The target is a methyltransferase from Alteromonadales, with the sequence: MKHTKLLAGITSVLISIGTTNVFAQSSDKDAIWQAVNNNPHRTEQEAKRDVYRNPEQVLRFFGIDEASAVGEVAPGGGWYTHILAPLLKEKGRYVGLQHNPAFYGKWPDWAKKLAAYPDTIKSAPDLYGSNAIGTWLPASEGLPVKEGSLDVVFIARTMHNWQNQGRLEDGLKQSRLILKGGGVLAIIQHREDENFAGDRDASSKRGRWKQSDLINVVESYGFKLAASSEVNANPKDTKNYEKGVWTLPPSLALKEKDKEVYTQIGESDRMTLKFVKVAL

The starting design is an 89-residue minibinder: DNDDDVDDLFLWFIDAMESKKDLREFISYLRSALKGAEEAAKGSLEDVETGRMLVKLGKMIQKEFQANGDDVDFKEVEDLIKRLESLVA

Predicted structure:
């Protein structure tokens, strides 16, 4: 009996190994990797901050993928927008949840900028795709989008502004309502020392939150902490700066002679917290 | 084109308008930051993106700032914005 069957067995094993390699390569350079590392909507200057923000690890931690419906709260200059919108535009949905212009009547040019945000999204289909929406959170009336329509509400470095501007309660209530059951509230926030002697208002005016305070507040609005990550922790951040969190990169609020010291510290120490929507 | 830090710093400016002490502190920050960004744009530091952010912020504040800021002197900040803009344009 010749070894013809042995050669066929070896061929089957080689085919199986080839299939495994396809899966491994797909995982290594998936849609998240492409949105971070091979994305014409990101500038070189934006990518330089990846060492502090670890956007690939952050997106995976929150369970965001190309098919997700994601609301980005307070997109600012679009550092996360330029990752999220290209990731989501073909199979998912990007929703921009900007500051509400109705609260800024005293600041007419600022309010005008905020009011233009939906048109800004519509004018850039190469970045956002045709079905992206720009709106406001908290909405003045009703909800920013259909109740239960989002997989993730993503809040990067905004919780202190919600506290300081009086938007925290409505922001959290409406975030819960627009999320699907089991949906994720994804929070990245400048961390305050747990031994800080001041209250939440004092820490928030420094641009920071105690992690314990943030967990307690968010859980009181029908969420439960599901996971935490130290991926953007920075033990070099001593949190004792004269100008609060705005001392550190990218803002660098100090005089030139101190700037090299604070550049070596890097960006702020950040909590990274995954909350899930729970039944009330 | 919205920078993350521009919106966050403008909201800090809005909060600072609630008291003269807080406004003086914010203007002192802005002056120091503009001076530092000007030196970075001229010197061995290559980060012009901070300078562009601060020019954008400064222009937003200038549009909203009322002439009657009491004891707050904005003239030096205006001059710094103009110089920095020409360096990072």
């Amino acid at each position: 009996m010749k070894h013809t069957k042995l050669l066929a067995g070896i061929t089957s094993v080689l085919i199986s190994i080839g299939t495994t390699n396809v899966f491994a390569q797909s995982s290594d350079k998936d849609a998240i990797w492409q949105a971070v590392n091979n994305n014409p909507h990101r500038t070189e200057q934006e990518a330089k901050r990846d060492v502090y923000r670890n956007p690939e690890q952050v997106l995976r931690f929150f369970g965001i993928d190309e098919a997700s419906a994601v609301g980005e709260v307070a997109p600012g200059g679009g550092w996360y927008t330029h990752i999220l919108a290209p990731l989501l535009k073909e199979k998912g949905r990007y929703v921009g949840l900007q500051h509400n212009p109705a609260f800024y009547g005293k600041w007419p040019d600022w309010a005008k900028k905020l009011a233009a945000y939906p048109d800004t999204i519509k004018s850039a289909p190469d970045l956002y795709g045709s079905n992206a929406i720009g709106t406001w959170l908290p909405a003045s009336e009703g909800l920013p989008v259909k109740e239960g329509s989002l997989d993730v509400v993503f809040i990067a470095r905004t919780m202190h502004n919600w506290q300081n501007q009086g938007r925290l309660e409505d922001g959290l209530k409406q975030s819960r309502l627009i999320l699907k059951g089991g949906g994720v509230l994804a929070i990245i926030q400048h961390r305050e020392d747990e031994n800080f002697a001041g209250d939440r208002d004092a820490s928030s005016k420094r641009g920071r939150w105690k992690q314990s305070d943030l967990i307690n507040v968010v859980e009181s609005y029908g969420f439960k902490l599901a996971a935490s990550s130290e991926v953007n922790a920075n033990p070099k951040d001593t949190k004792n700066y004269e100008k609060g969190v705005w001392t550190l990169p990218p803002s660098l609020a100090l005089k030139e002679k101190d700037k090299e010291v604070y550049t070596q510290i890097g960006e702020s120490d950040r909590m990274t917290l995954k909350f899930v929507k729970v039944a009330l | 084109d919205n920078d993350d830090d521009v919106d966050d710093l403008f909201l800090w400016f809005i909060d600072a308008m609630e008291s003269k002490k807080d406004l003086r502190e914010f203007i002192s920050y802005l002056r120091s930051a503009l001076k530092g960004a000007e030196e970075a744009a001229k010197g061995s530091l290559e980060d012009v993106e901070t300078g562009r952010m601060l020019v954008k912020l400064g222009k937003m504040i200038q549009k909203e700032f009322q002439a009657n800021g009491d004891d707050v002197d904005f003239k030096e900040v205006e001059d710094l914005i103009k110089r920095l803009e020409s360096l990072v344009a």

The site combines the target's aromatic Tyr104, Trp107, Trp110 and Trp246 with a glycine-rich loop (Gly76 to Gly78) and basic residues including Arg53, Arg157, Lys205 and Lys243. Binder helix 1 supplies most of the starting interface, with further contacts from helices 2 and 3. All structures and binding outcomes here come from computation, not measurement. Each variant is made from the parent sequence, meaning the best binder up to that point.

## Variant 1

In comparison to the parent sequence, the binder carrying asparagine 2 to threonine, phenylalanine 10 to isoleucine and tryptophan 12 to tyrosine shows a predicted loss of affinity. Thr2 gives up the contact with target Gly77. Ile10 and Tyr12 still lie against target Trp110 and Trp246, respectively, although these smaller side chains may cover the rings less well. The mutations are discarded.

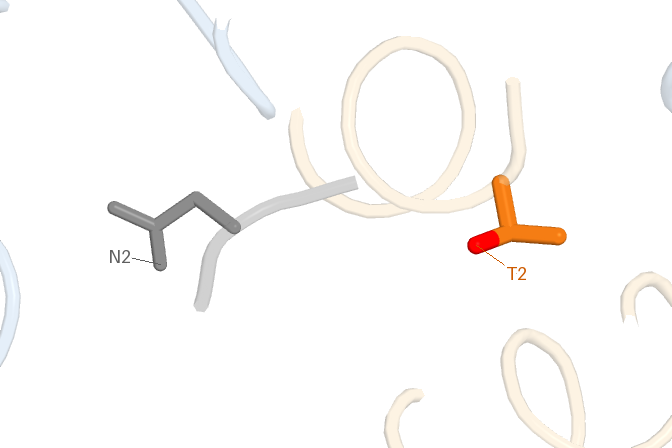
Asparagine 2 (gray) to threonine (orange), with the old binder overlaid on the new pose; target residues, blue in other close-ups, are too distant to appear. Here and below, any dashes link polar atoms that lie close in one sampled model; the description keeps to bonds found in a majority of the models.

## Variant 2

In the modelled complex, the variant with phenylalanine 13 to isoleucine, glutamate 49 to threonine and glutamate 64 to serine binds far less favorably and is not kept. All three positions disengage. Phe13 had rested on target Trp107 and Glu49 on target Gln45, while Glu64 had hydrogen-bonded to the target backbone at Asp109 and Trp110. Serine is probably too short to reach that backbone, but its share of the loss is not isolated.

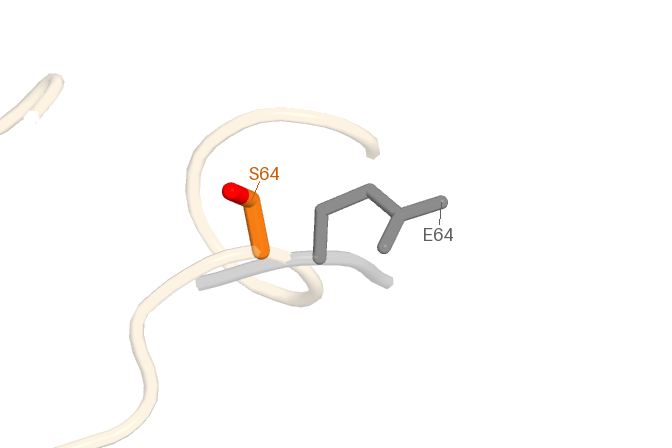
Glutamate 64 to serine, with the old binder overlaid on the new pose and no target residue near enough to draw.

## Variant 3

There is reason to expect that phenylalanine 10 to methionine, leucine 11 to isoleucine and glutamate 39 to lysine together make binding weaker. Met10 stays on target Trp110 and Lys39 gains a salt bridge to target Glu256, but Ile11 loses target Gln165. Binder Asp8 also trades its hydrogen bonds to target His160, Asn161 and Trp246 for a salt bridge to Arg157, possibly a costly exchange. The parent sequence stands.

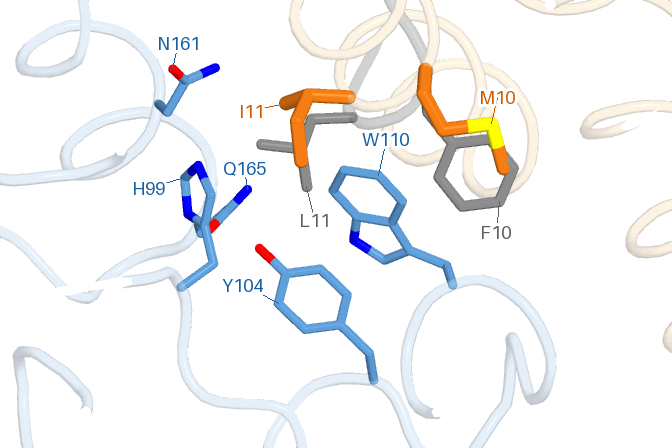
Leucine 11 to isoleucine and phenylalanine 10 to methionine, with target His99, Tyr104, Trp110, Asn161 and Gln165.

## Variant 4

Mutating methionine 60 to isoleucine and glutamate 64 to isoleucine appears to impair predicted binding severely, and neither is kept. No reliable complex emerges. In the parent sequence, Met60 lies against target Trp110 while Glu64 bonds to its backbone. An isoleucine side chain cannot form hydrogen bonds, and its shorter, branched shape may fit poorly on this face of helix 3.

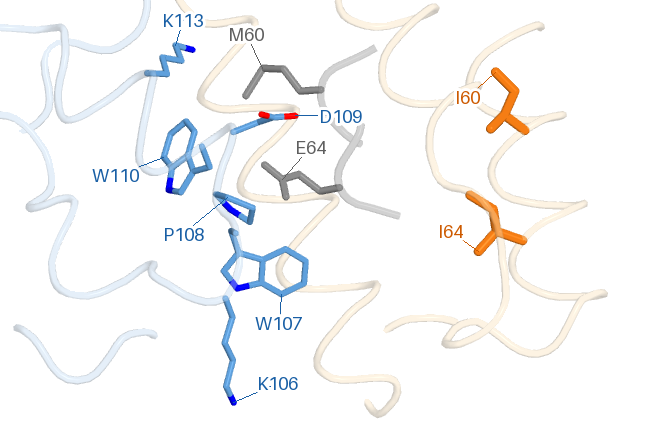
Glutamate 64 and methionine 60 to isoleucine, overlaid on the earlier pose beside target Trp107, Asp109 and Trp110.

## Variant 5

Relative to the parent sequence, the binder carrying aspartate 4 to asparagine, leucine 9 to isoleucine and phenylalanine 10 to asparagine shows a large loss of computed affinity. Its placement is uncertain, so only the former contacts offer clues. Asn4 lacks the charge that paired with target Arg53 and Arg157, Asn10 lacks the ring that met target Trp110, and Ile9 reshapes a side chain that touched target Trp246. The variant is dropped.

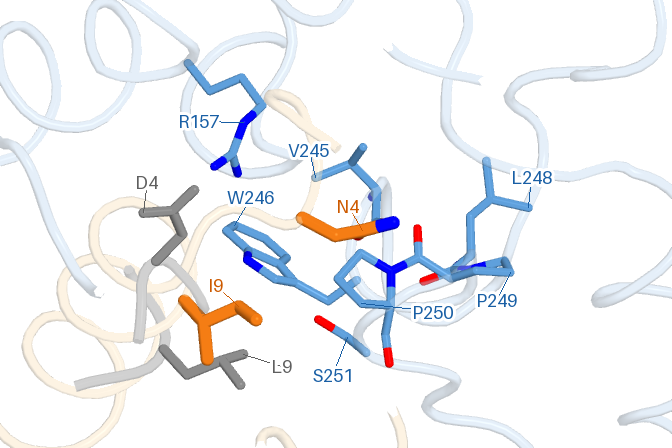
Aspartate 4 to asparagine and leucine 9 to isoleucine, overlaid on the earlier pose near target Arg157, Trp246 and Pro250.

## Variant 6

In the modelled complex, the variant with glutamate 25 to aspartate and leucine 45 to methionine binds about as favorably as the parent sequence, which is retained. Neither position had a stable target contact, and afterwards Asp25 only grazes target Lys243. Conservative mutations outside the main interface plausibly matter little.

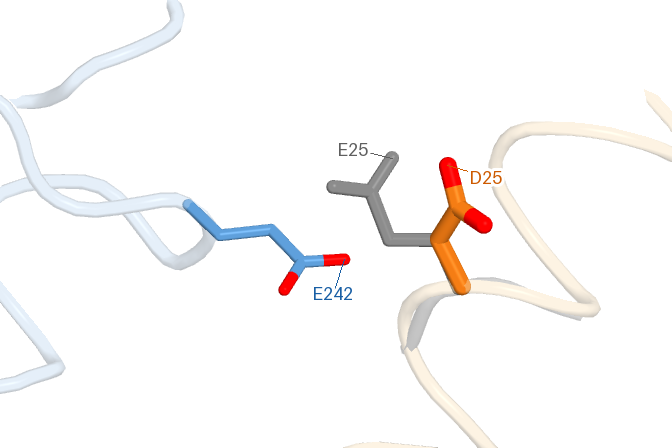
Glutamate 25 to aspartate, with target Glu242.

## Variant 7

Aspartate 15 to lysine and serine 32 to aspartate are together expected to make binding stronger. Position 15 exchanges a hydrogen bond to target Gln165 for packing against Asn164 and Lys205. Ser32 only brushed target Ala253 and Leu254, whereas Asp32 forms a salt bridge with target Lys243. Binder Asp22 also pairs with target Lys205, and binder Leu11 gains a backbone hydrogen bond to target Gln165. Better charge matching along helix 2 may contribute. Both mutations are carried forward.

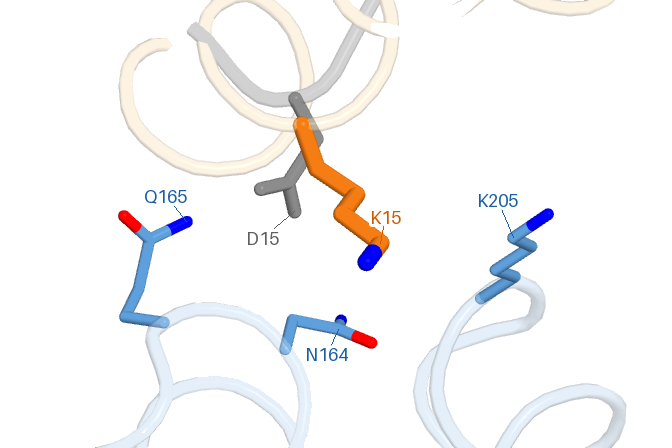
Aspartate 15 to lysine, with target Asn164, Gln165 and Lys205.

## Variant 8

Combining aspartate 7 to leucine, glutamate 18 to asparagine and glutamate 49 to histidine appears to impair modelled binding greatly. Leu7 contacts target Gly76 and Trp110 but cannot keep the salt bridge to Lys113, suggesting that packing does not replace charge here. Asn18 also loses a marginal contact with target Asn164, and His49 scarcely reaches target Gln45, so the cause may be shared. None is kept.

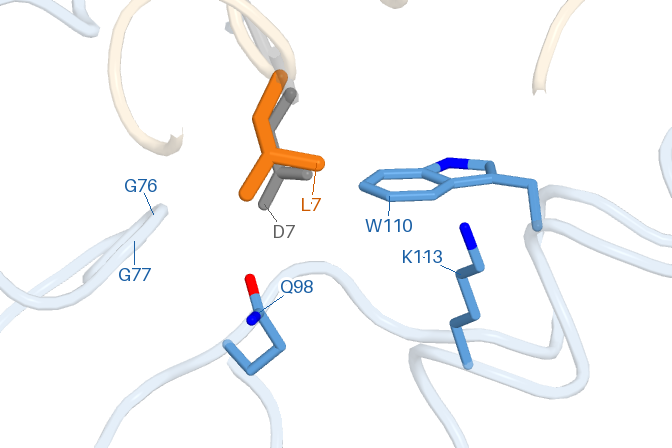
Aspartate 7 to leucine, with target Gly76, Trp110 and Lys113.

## Variant 9

Compared with the parent sequence, the binder carrying lysine 15 to valine, valine 48 to threonine and glutamate 76 to asparagine shows a predicted gain in affinity. Val15 only skims target Asn164 and Gln165, and binder loop positions 48 and 76 make no lasting contact before or after, so local contacts do not explain the gain. It may be indirect: binder Asp4 and Ser28 gain hydrogen bonds to target Gly77 and Lys243, respectively, and binder Ala67 meets target Pro108, although binder Leu11 releases target Gln165. All three mutations join the parent sequence.

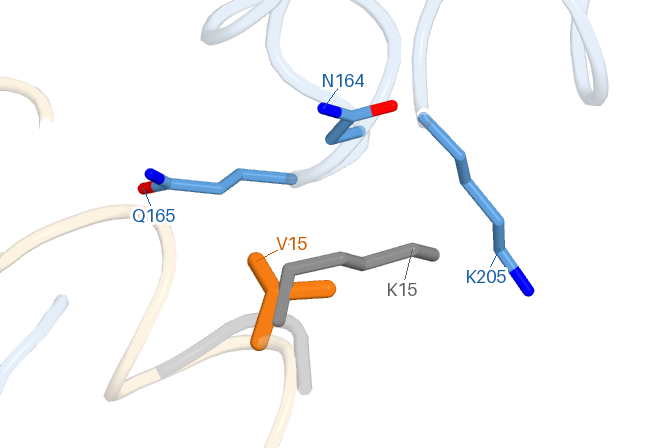
Lysine 15 to valine, with target Asn164, Gln165 and Lys205.

## Variant 10

In the computed complex, the variant with asparagine 2 to serine and isoleucine 14 to valine binds about as favorably as the parent sequence, which stays unchanged. Position 2 is by now free of steady contacts with either side chain. The smaller Val14 keeps target Trp107 but loses Tyr104, a contact that seems dispensable.

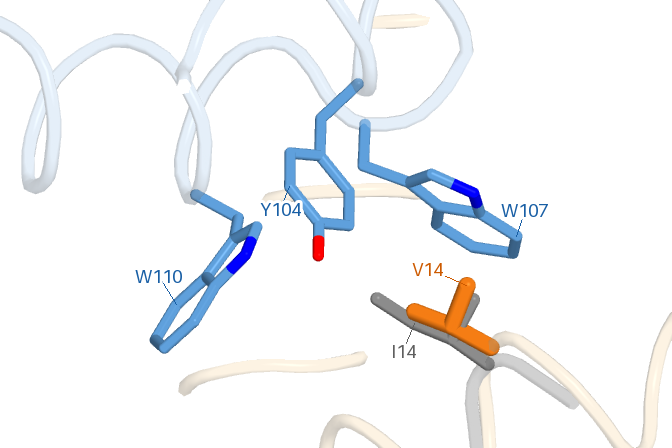
Isoleucine 14 to valine, with target Tyr104, Trp107 and Trp110.

## Variant 11

There is reason to expect that aspartate 4 to leucine, phenylalanine 13 to leucine and glutamate 64 to alanine make binding much weaker. Leu4 forfeits the salt bridge to target Arg157 and the hydrogen bond to the target's Gly77 backbone. Leu13 leaves target Trp107, while Ala64 still touches that ring but loses the bonds to the nearby backbone. Nonpolar side chains probably cannot stand in for these carboxylates, though the effects are not separated. The variant is discarded.

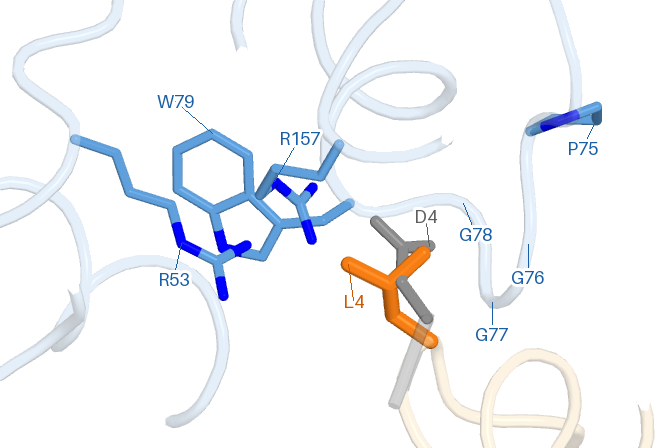
Aspartate 4 to leucine, with target Arg53, Arg157 and the loop from Pro75 to Trp79.

## Variant 12

Alanine 37 to proline, lysine 63 to methionine and glutamate 64 to aspartate together appear to impair predicted binding sharply and are not adopted. The binder cannot be positioned with confidence. Proline may distort helix 2, even at a position without steady target contact. Met63 removes a positive charge beside target Asp109, and Asp64, though still acidic, may fall short of the backbone that glutamate reached.

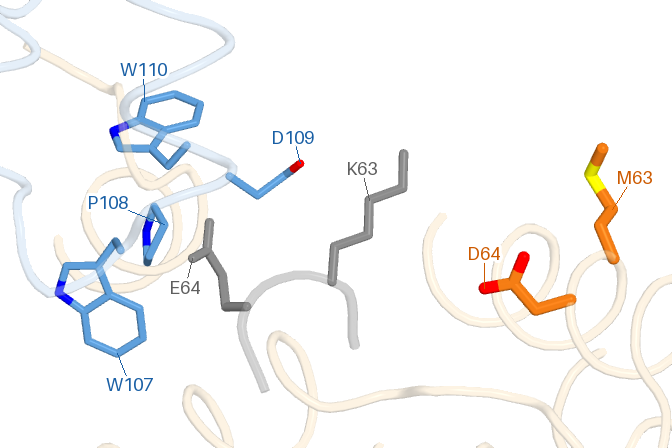
Glutamate 64 to aspartate and lysine 63 to methionine, overlaid on the earlier pose beside target Trp107 through Trp110.

## Variant 13

Against the parent sequence, the binder carrying leucine 11 to isoleucine and phenylalanine 13 to tyrosine shows essentially no change in predicted affinity. Ile11 holds target His99, Trp110 and Asn161 while swapping Tyr104 for Gln165, and Tyr13 preserves aromatic packing with target Trp107. This suggests that Ile11 alone does not account for the loss in variant 3. The parent sequence is retained.

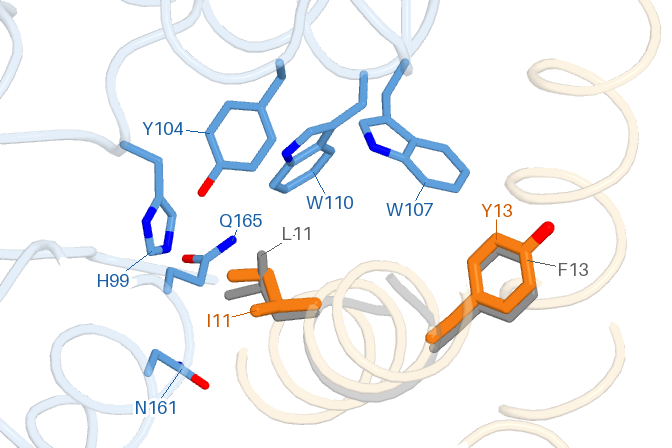
Leucine 11 to isoleucine and phenylalanine 13 to tyrosine, with target His99, Tyr104, Trp107, Trp110, Asn161 and Gln165.

## Variant 14

When modelled with the target, the variant with phenylalanine 13 to proline, serine 28 to glycine and glutamate 39 to arginine binds far less favorably and is dropped. No dependable binding geometry is found. Pro13 removes the ring that lay on target Trp107 and probably disrupts helix 1, while Gly28 lacks the serine's means of hydrogen-bonding through a side chain to target Lys243. Glu39 had only a glancing contact with target Lys255.

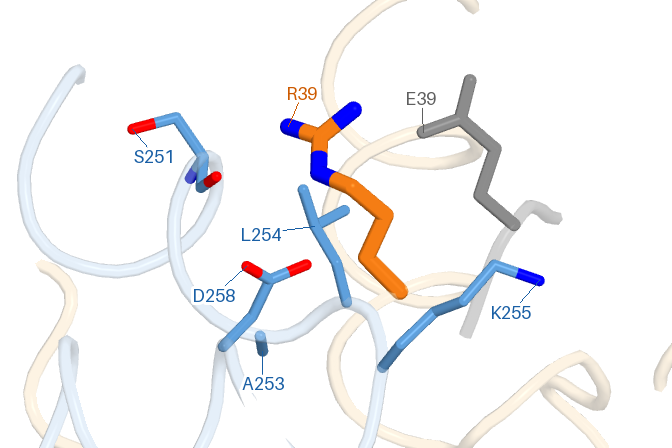
Glutamate 39 to arginine, overlaid on the earlier pose near target Leu254, Lys255 and Asp258.

## Variant 15

Aspartate 22 to arginine, glycine 36 to valine and glutamate 39 to lysine are expected to make binding neither appreciably stronger nor weaker. Arg22 replaces a salt bridge to target Lys205 with a contact between like charges, Val36 packs more fully against target Leu254, and Lys39 loses the faint contact with target Lys255. Added packing may offset poorer electrostatics, or both may matter little. The mutations are not kept.

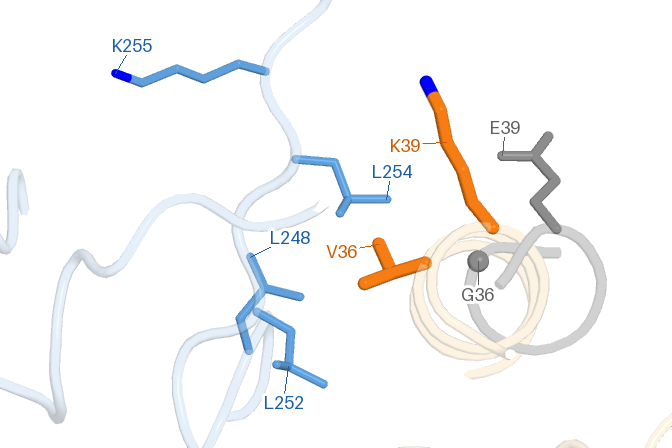
Glycine 36 to valine and glutamate 39 to lysine, with target Leu248, Leu252, Leu254 and Lys255.

## Final design and target preferences

The best design is variant 9: DNDDDVDDLFLWFIVAMESKKDLREFISYLRDALKGAEEAAKGSLEDTETGRMLVKLGKMIQKEFQANGDDVDFKNVEDLIKRLESLVA

It differs from the start by Val15, Asp32, Thr48 and Asn76, and is predicted to bind far more strongly, with a confidently modelled interface.

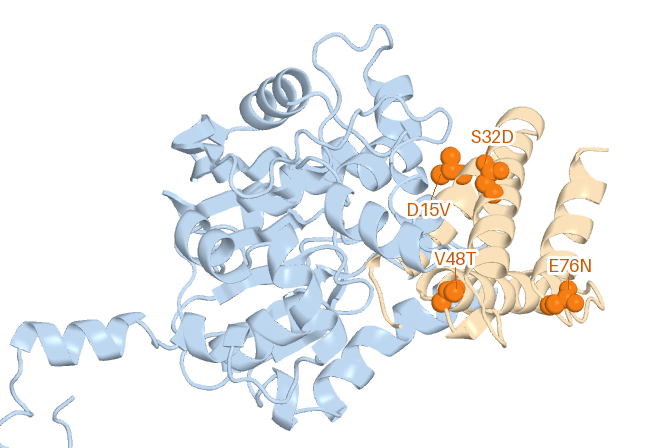
The final complex, with the target pale blue, the binder pale orange and side chains that differ from the start as orange spheres.

The predictions favor a helix 1 that combines acidic and hydrophobic side chains. Binder Asp4 pairs with target Arg157, Asp8 hydrogen-bonds to target His160, Asn161 and Trp246, and Asp7 sits against target Trp110. Binder Leu9 and Trp12 cover target Trp246, Phe10 and Leu11 meet target Trp110, and Phe13, Ile14 and Met17 meet target Trp107. An aromatic ring seems preferred at position 13, while positions 11 and 14 tolerate similar aliphatic residues.

On helix 3, the predictions favor keeping Met60, Lys63 and a full-length glutamate at 64. On helix 2, they favor Ser28 and Asp32 facing target Lys243. They argue against neutralizing binder Asp4 or Asp7, replacing Glu64, shrinking the interface aromatics or placing proline in a helix, although each of these changes is seen only alongside other mutations.